The binder covered a face of the cold-shock DNA-binding protein from Hyphomicrobiales where beta strands displayed aromatic side chains, with lysines and acidic loop residues around them.

Target sequence: MNFFCVTITRNVRVCALEKNMTTGTVKWFNGQKGFGFIQPDDGGNDVFVHVSAVERAGLAGLAEGQKVNFELKTDKMRGKVSAENLSLA

Starting nanobody: QVQLVESGGGLVQPGGSLRLSCAASGSTSDVEMAGWYRQAPGEQRESVASMYGPGKITYADSVKGRFTISRDNAKNTVALQMNSLKPEDTAVYYCHAIYLEGDDYDQYWGQGTQVTVSS

Predicted structure:
């Protein structure tokens, strides 16, 4: 998570927590195995997605080629990154 | 603990071929994703070829028809056959693998092997 600040008047700043929001394409998903991978549109490594995140988004599953919006969640204690807060794009 | 070791890199002339191999060592569960990435100097690491789950294969558009990924489960290896090499294929090539562990995953990268395509 990153912060960014913008000046809205010469004497007032507004700071907001920047989310790691991105859009990507589902490369593969297997509901029986309980996971899949999303390739971010802006490049970089494929992002792991667990079926629990898909279910929390109210989705029955993901299909290859489907565009999704998601947030990168980093587990710094384990050094792992996964997709969360999914929605169809 | 899994270790990935790449081999097969080197210097080759344009139009030539190389075969990269990635051997996994250590105790392993079933591999769920294996692939090859590359990074040229000053560039972001990019996916070259990936193999998912039951055998779904994807390639970067720039390598389709020239590169072929394959897996030998008996030898626990993943290979990348690179044909019709071009100078723009010059990069460090990394092996990447993901293994499931319960509701979590373990991710491994190799050390990289240099591929240089130059006359």
């Amino acid at each position: 998570m990153n912060f960014f600040c913008v000046t809205i008047t010469r004497n007032v700043r507004v700071c907001a927590l920047e989310k790691n929001m991105t859009t990507g394409t589902v490369k593969w998903f297997n509901g029986q195995k309980g996971f899949g991978f999303i390739q971010p549109d802006d490049g970089g490594n494929d992002v792991f997605v667990h079926v629990s995140a898909v279910e929390r988004a109210g989705l029955a599953g993901l299909a290859e080629g489907q565009k999704v919006n998601f947030e990168l969640k980093t587990d710094k204690m384990r050094g792992k990154v996964s997709a969360e807060n999914l929605s169809l794009a | 603990q899994v270790q990935l070791v790449e081999s097969g890199g080197g210097l080759v002339q344009p139009g030539g071929s190389l075969r990269l191999s990635c051997a996994a060592s250590g105790s392993t569960s079933d591999v769920e994703m294996a692939g090859w990435y590359r990074q040229a100097p000053g560039e972001q690491r990019e996916s070259v070829a990936s193999m998912y789950g039951p055998g779904k294969i994807t390639y970067a558009d720039s390598v389709k028809g020239r590169f072929t990924i394959s897996r030998d489960n008996a030898k626990n290896t993943v290979a990348l056959q690179m044909n019709s090499l071009k100078p723009e294929d010059t990069a460090v090539y990394y092996c990447h693998a993901i293994y499931l562990e319960g509701d979590d995953y373990d991710q491994y990268w190799g050390q990289g092997t240099q591929v240089t395509v130059s006359s």

Residues were numbered sequentially along each chain, not by an antibody scheme. Nothing was measured in a laboratory: every structure was predicted, and every effect was judged by computation. Each step mutated the binder's parent sequence, meaning the best design up to that point.

## Step 1: M33Y+Y52W+D103H

The M33Y+Y52W+D103H change was predicted to hurt binding and was dropped. It put a new aromatic side chain in each CDR, but neither the starting nanobody nor the variant could be placed reliably on the target, so no contacts explained the loss.

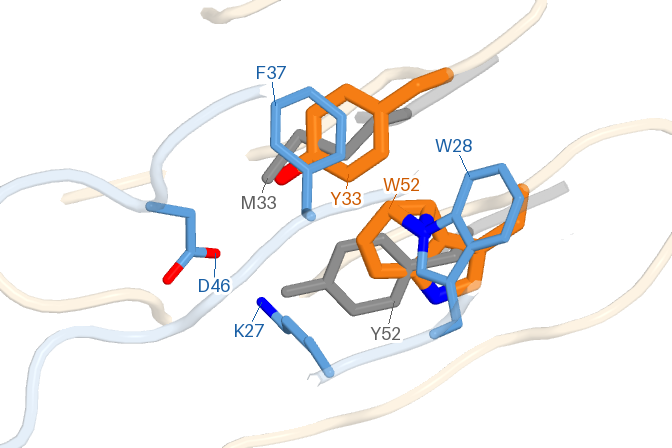
Y52W and M33Y are shown with old side chains in gray, new ones in orange, and target K27, W28, F37 and D46 in blue. Each close-up shows one of several predicted models, with close polar atoms joined by dashes; the text goes by what most predictions agree on, which may be fewer bonds.

## Step 2: Y52F+L100T

Against this target, Y52F+L100T had essentially no computed effect, and the parent sequence stayed. CDR2 lost a hydroxyl and CDR3 traded a leucine for a small polar residue, but the binding geometry remained uncertain.

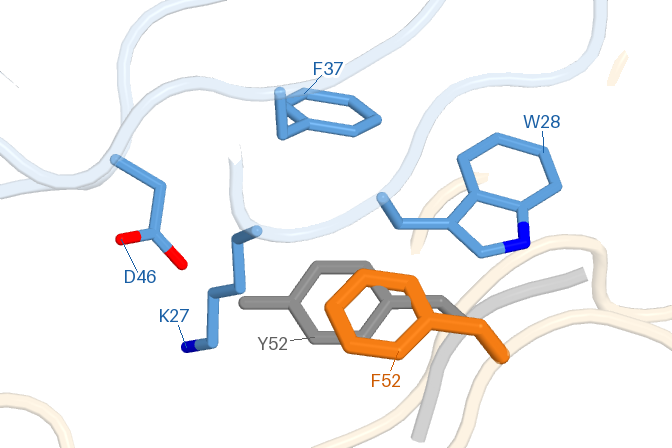
Y52F is shown with target K27, W28, F37 and D46.

## Step 3: E32A+Y105A

After E32A+Y105A, the binder showed a predicted gain in affinity, and both mutations were kept. A credible complex emerged, with A32 in CDR1 against target F35 and F37, and A105 in CDR3 against target F48. Removing a charge and a bulky ring may have let the loops approach these phenylalanines, though neither mutation was tested alone.

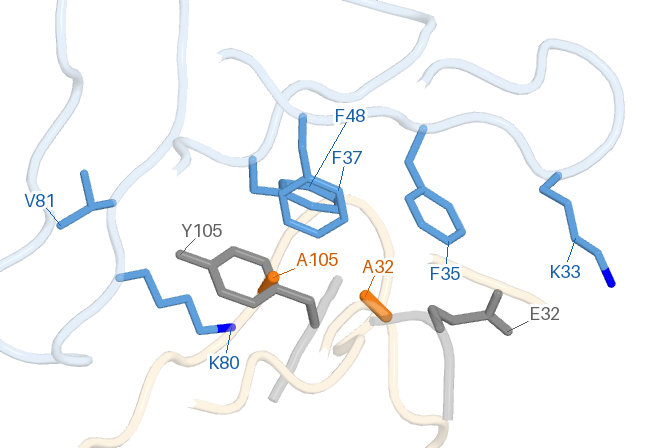
Y105A and E32A are shown with target F35, F37, F48 and their neighbors.

## Step 4: G53D+L100P

The G53D+L100P change was predicted to help binding and joined the parent sequence. In CDR2, G53 had only grazed target W28 and F35, whereas D53 formed a salt bridge with target K33. In CDR3, P100 lay against target F35 and F48 as the leucine had, and binder D104 gained a hydrogen bond to target S82. Charge pairing, a stiffer loop or both could have contributed.

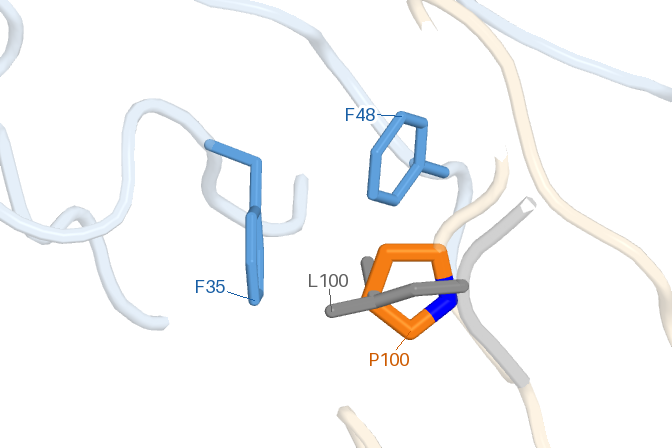
L100P is shown with target F35 and F48.

## Step 5: T28I+E101V+D104G

T28I+E101V+D104G made no appreciable difference to modelled binding and was set aside. Binder position 28 had no lasting contact either way. V101 still touched target K80 but lacked the glutamate's salt bridge, and G104 lost the hydrogen bond to target S82. These polar CDR3 contacts therefore seemed dispensable.

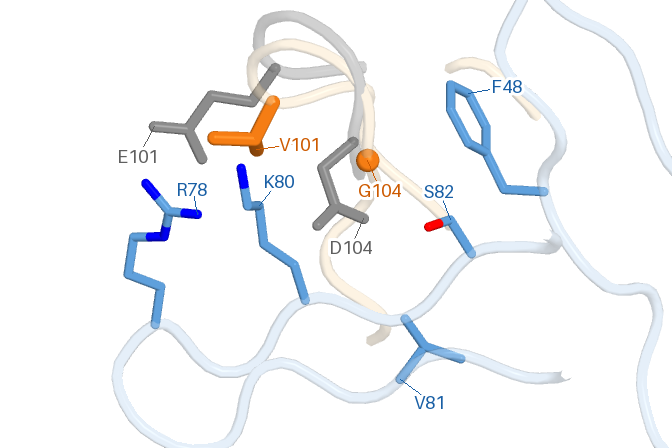
D104G and E101V are shown with target F48, R78, K80, V81 and S82.

## Step 6: M33Y+I98V+Q107N

After M33Y+I98V+Q107N, expected affinity rose, and this became the parent sequence. Y33 rested on target F37 as the methionine had, while N107, like the glutamine, only brushed target G79 and V81. In CDR3, V98 reached target F48 as well as F37. Binder D104 gained a salt bridge to target K73, and the A105 backbone hydrogen-bonded to that of target V81. The smaller valine perhaps let CDR3 settle closer, but its effect was not isolated.

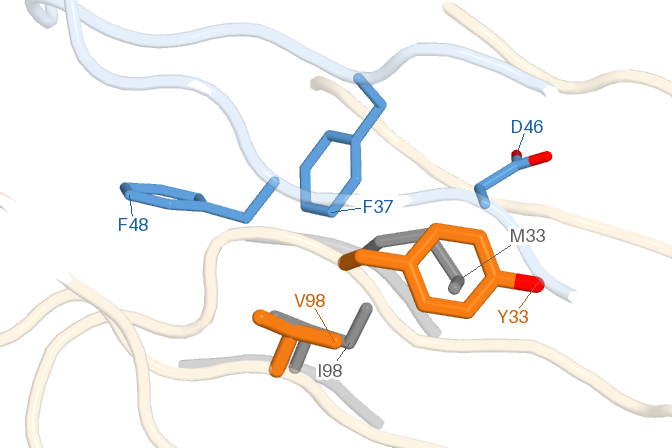
I98V and M33Y are shown with target F37, D46 and F48.

## Step 7: A32S

The A32S change hurt predicted binding and was discarded. Alanine had touched target F35 and F37, whereas serine kept F35, left F37 and made a backbone hydrogen bond to target K33. The binder shifted, and its Y52 lost a hydrogen bond to target D46. A hydroxyl apparently suited this aromatic spot less than a plain methyl group.

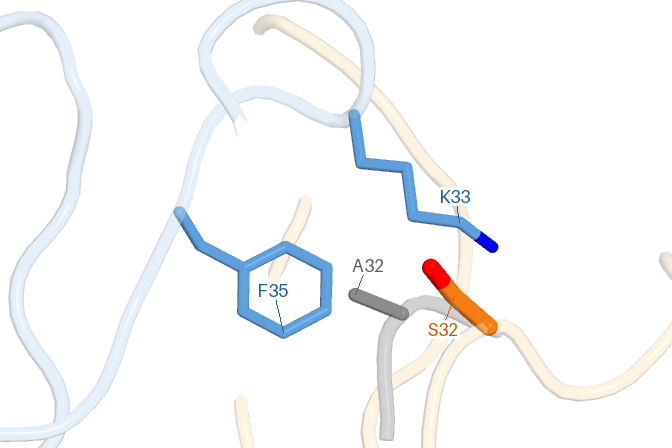
A32S is shown with target K33 and F35, with the old binder overlaid on the new pose.

## Step 8: Y52M

Y52M was computed to be strongly unfavorable and was not kept. The CDR2 tyrosine had nestled against target K27, W28 and F37 while hydrogen-bonding to D46. With methionine, no dependable arrangement was found, plausibly because a flexible chain supplied neither the flat ring nor the hydroxyl.

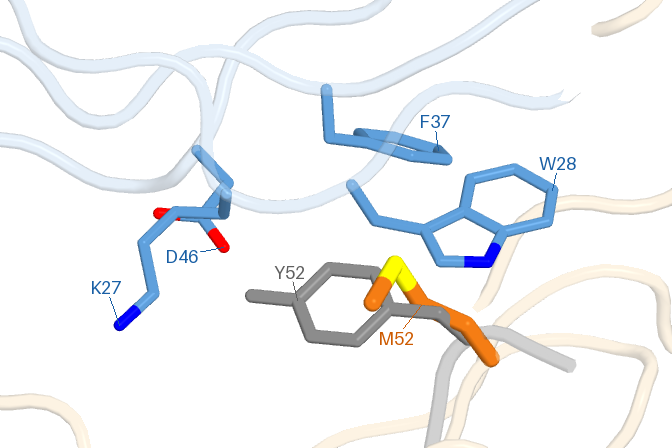
Y52M is shown with target K27, W28, F37 and D46, with the variant overlaid on the earlier pose.

## Step 9: Y52A+D53N

After Y52A+D53N, predicted affinity fell far below that of the parent sequence, which was retained. Of the tyrosine's partners, A52 reached only target W28. Binder D53 had leaned on that tryptophan in this parent, but N53 merely skimmed target K33. New contacts from binder Y33 to target D46, and from S50 and T58 to target K27, evidently did not compensate.

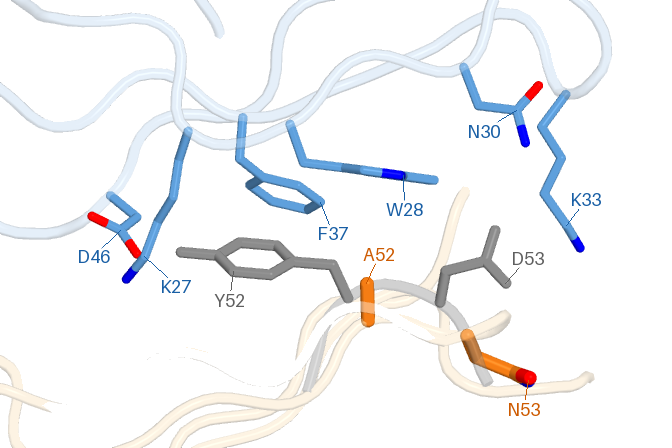
Y52A and D53N are shown with target K27, W28, K33, F37 and D46.

## Step 10: Y52R+D106H

The Y52R+D106H change was expected to hurt binding severely and was rejected. It removed both the tyrosine and the CDR3 aspartate that paired with target K80, and the complex could no longer be modelled with confidence. An arginine near target K27 might also have brought charge repulsion.

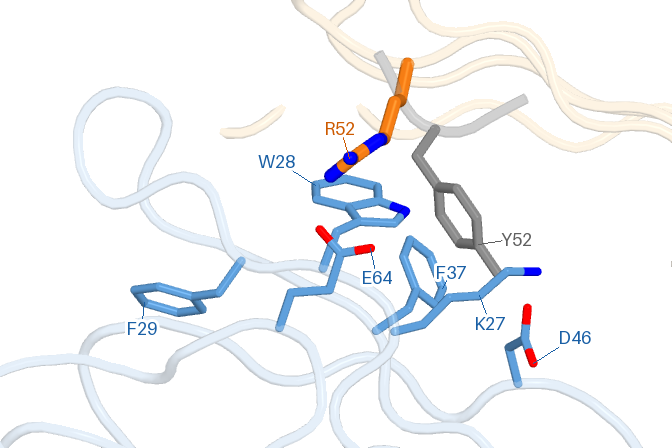
Y52R is shown with target K27, W28, F37, D46 and E64.

## Step 11: V98L

V98L was highly unfavorable in the prediction, so valine stayed. Leucine held on to target F37 but not F48. Binder P100 also left target F48, D104 lost target K73, and A105 lost its backbone bond to target V81. The longer side chain, branched farther from the backbone, probably disturbed the seating of CDR3.

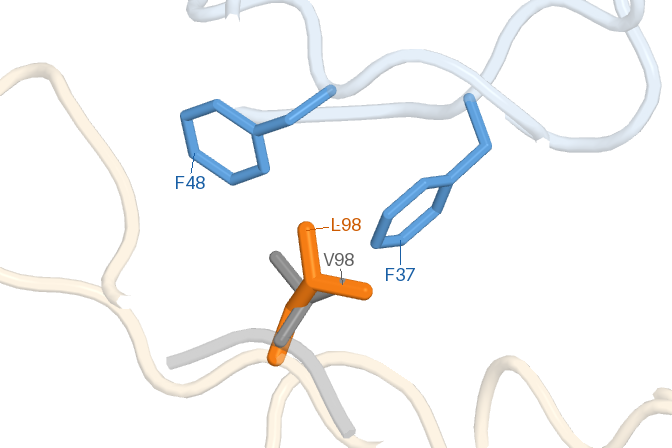
V98L is shown with target F37 and F48.

## Step 12: D106F+N107Q

After D106F+N107Q, the binder suffered a large loss of computed affinity, and the pair was dropped. F106 lay against target R78 in place of the salt bridge to K80, while Q107 gained hydrogen bonds to target K80 and V81. The binder moved, separating A32 from target F37 and P100 from target F35. That lost packing likely outweighed the new bonds.

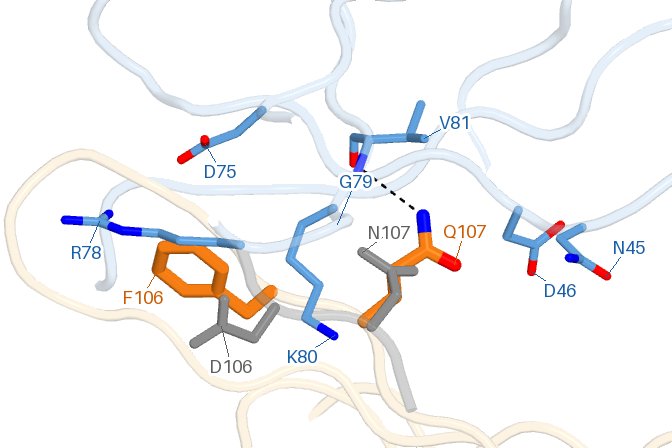
N107Q and D106F are shown with target R78, G79, K80, V81 and their neighbors.

## Step 13: D103Q+D106Q+N107F

The D103Q+D106Q+N107F change was roughly neutral for predicted binding and was not adopted. Q103 stayed on target H50 and added a hydrogen bond to S52. Q106 exchanged the salt bridge with target K80 for packing there and a bond to the R78 backbone. F107 met target F48 and V81 and bonded backbone to backbone with G79, while binder V98 lost F48. Gains and losses may have cancelled.

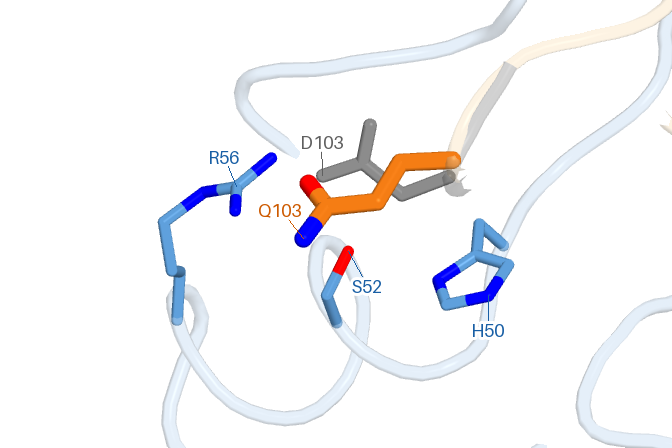
D103Q is shown with target H50, S52 and R56.

## Step 14: Y33M+P100Y

Y33M+P100Y was modelled as very unfavorable, leaving the parent sequence in place. M33 still touched target F37, and Y100 still touched target F35 and F48, so direct contacts explained little. Elsewhere, binder V98 lost target F48 and D104 lost target K73, suggesting that CDR3 sat differently, although either mutation could have been responsible.

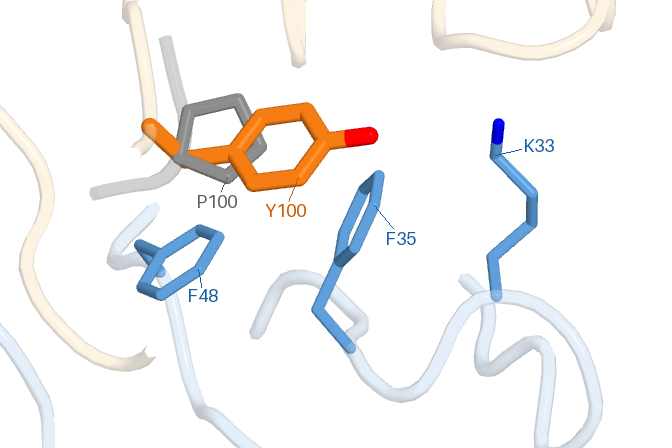
P100Y is shown with target K33, F35 and F48.

## Step 15: G102L

After G102L, expected affinity dropped sharply, and glycine was retained. G102 in CDR3 had lightly touched target H50, while leucine found no stable partner. The binder repositioned, gaining some contacts but parting A32 from target F37 and K56 from target W28. Glycine may have allowed a loop shape that leucine could not easily adopt.

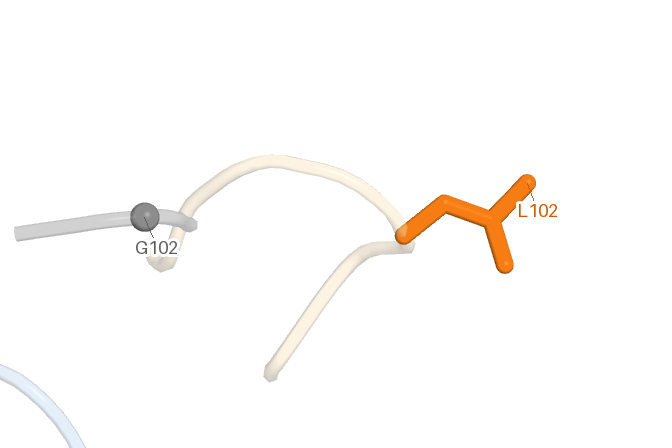
G102L is shown with the old binder overlaid on the new pose and no target residue near enough to draw.

## Step 16: D104S

The D104S change was predicted to be about neutral and was not carried forward. Serine remained against target K80 and hydrogen-bonded to the V81 backbone, giving up the aspartate's links to target K73 and S82. A negative charge thus appeared unnecessary here.

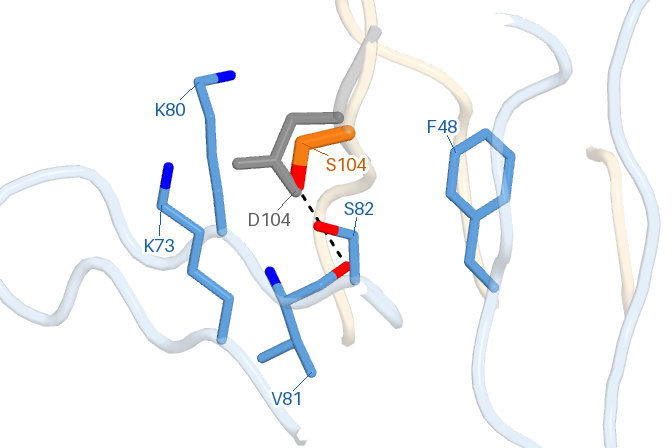
D104S is shown with target F48, K73, K80, V81 and S82.

## Step 17: I57L

I57L was computed to be favorable and was kept. Neither side chain at this CDR2 position made lasting contact with the target, so the contacts left the gain unexplained.

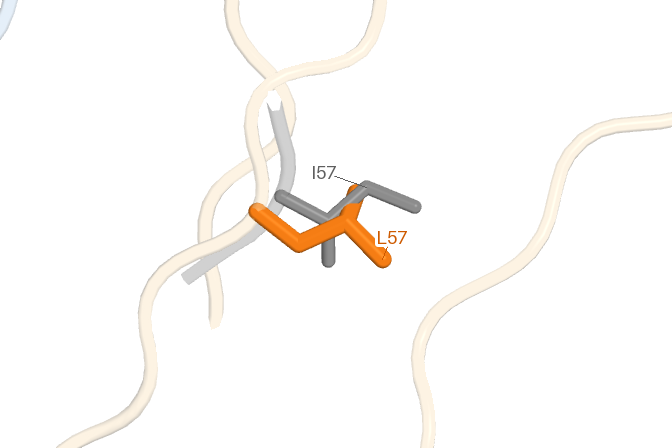
I57L is shown with no target residue near enough to draw.

## The resulting design

The best design carried E32A+M33Y+G53D+I57L+I98V+L100P+Y105A+Q107N. Its predicted binding was far better than that of the start, although confidence in the interface was only moderate.

Final sequence: QVQLVESGGGLVQPGGSLRLSCAASGSTSDVAYAGWYRQAPGEQRESVASMYDPGKLTYADSVKGRFTISRDNAKNTVALQMNSLKPEDTAVYYCHAVYPEGDDADNYWGQGTQVTVSS

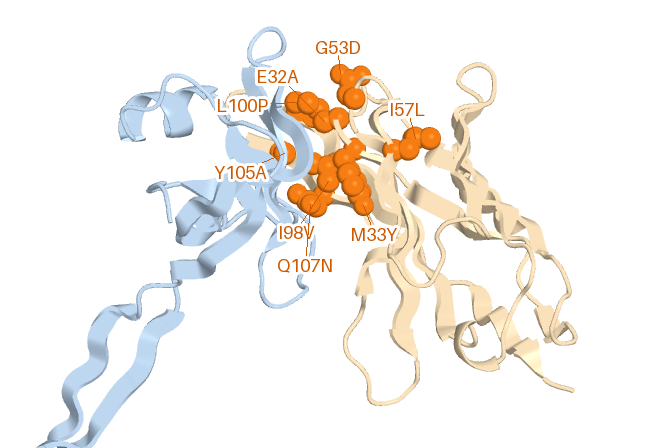
The final complex is shown with the target in pale blue, the binder in pale orange and the mutated side chains as orange spheres.

The predictions favored a binder that covered target F35, F37 and F48 with compact nonpolar residues, namely A32, V98, P100 and A105, accompanied by Y33. They also favored tyrosine at binder position 52, where it met target K27, W28, F37 and D46. Every variant with a nonaromatic residue there fared much worse.

Around this center, the favored design offered complementary charges: binder D53 for target K33, K56 for target E64, and E101 and D106 for target K80. The acidic CDR3 residues seemed negotiable, since each was replaced in some variant with little predicted effect. Leucine was preferred at binder position 57 for reasons unclear.

The predictions argued against serine at binder position 32, leucine at 98 or 102, and gaining hydrogen bonds at the edge of the interface at the expense of packing on the target's aromatic rings.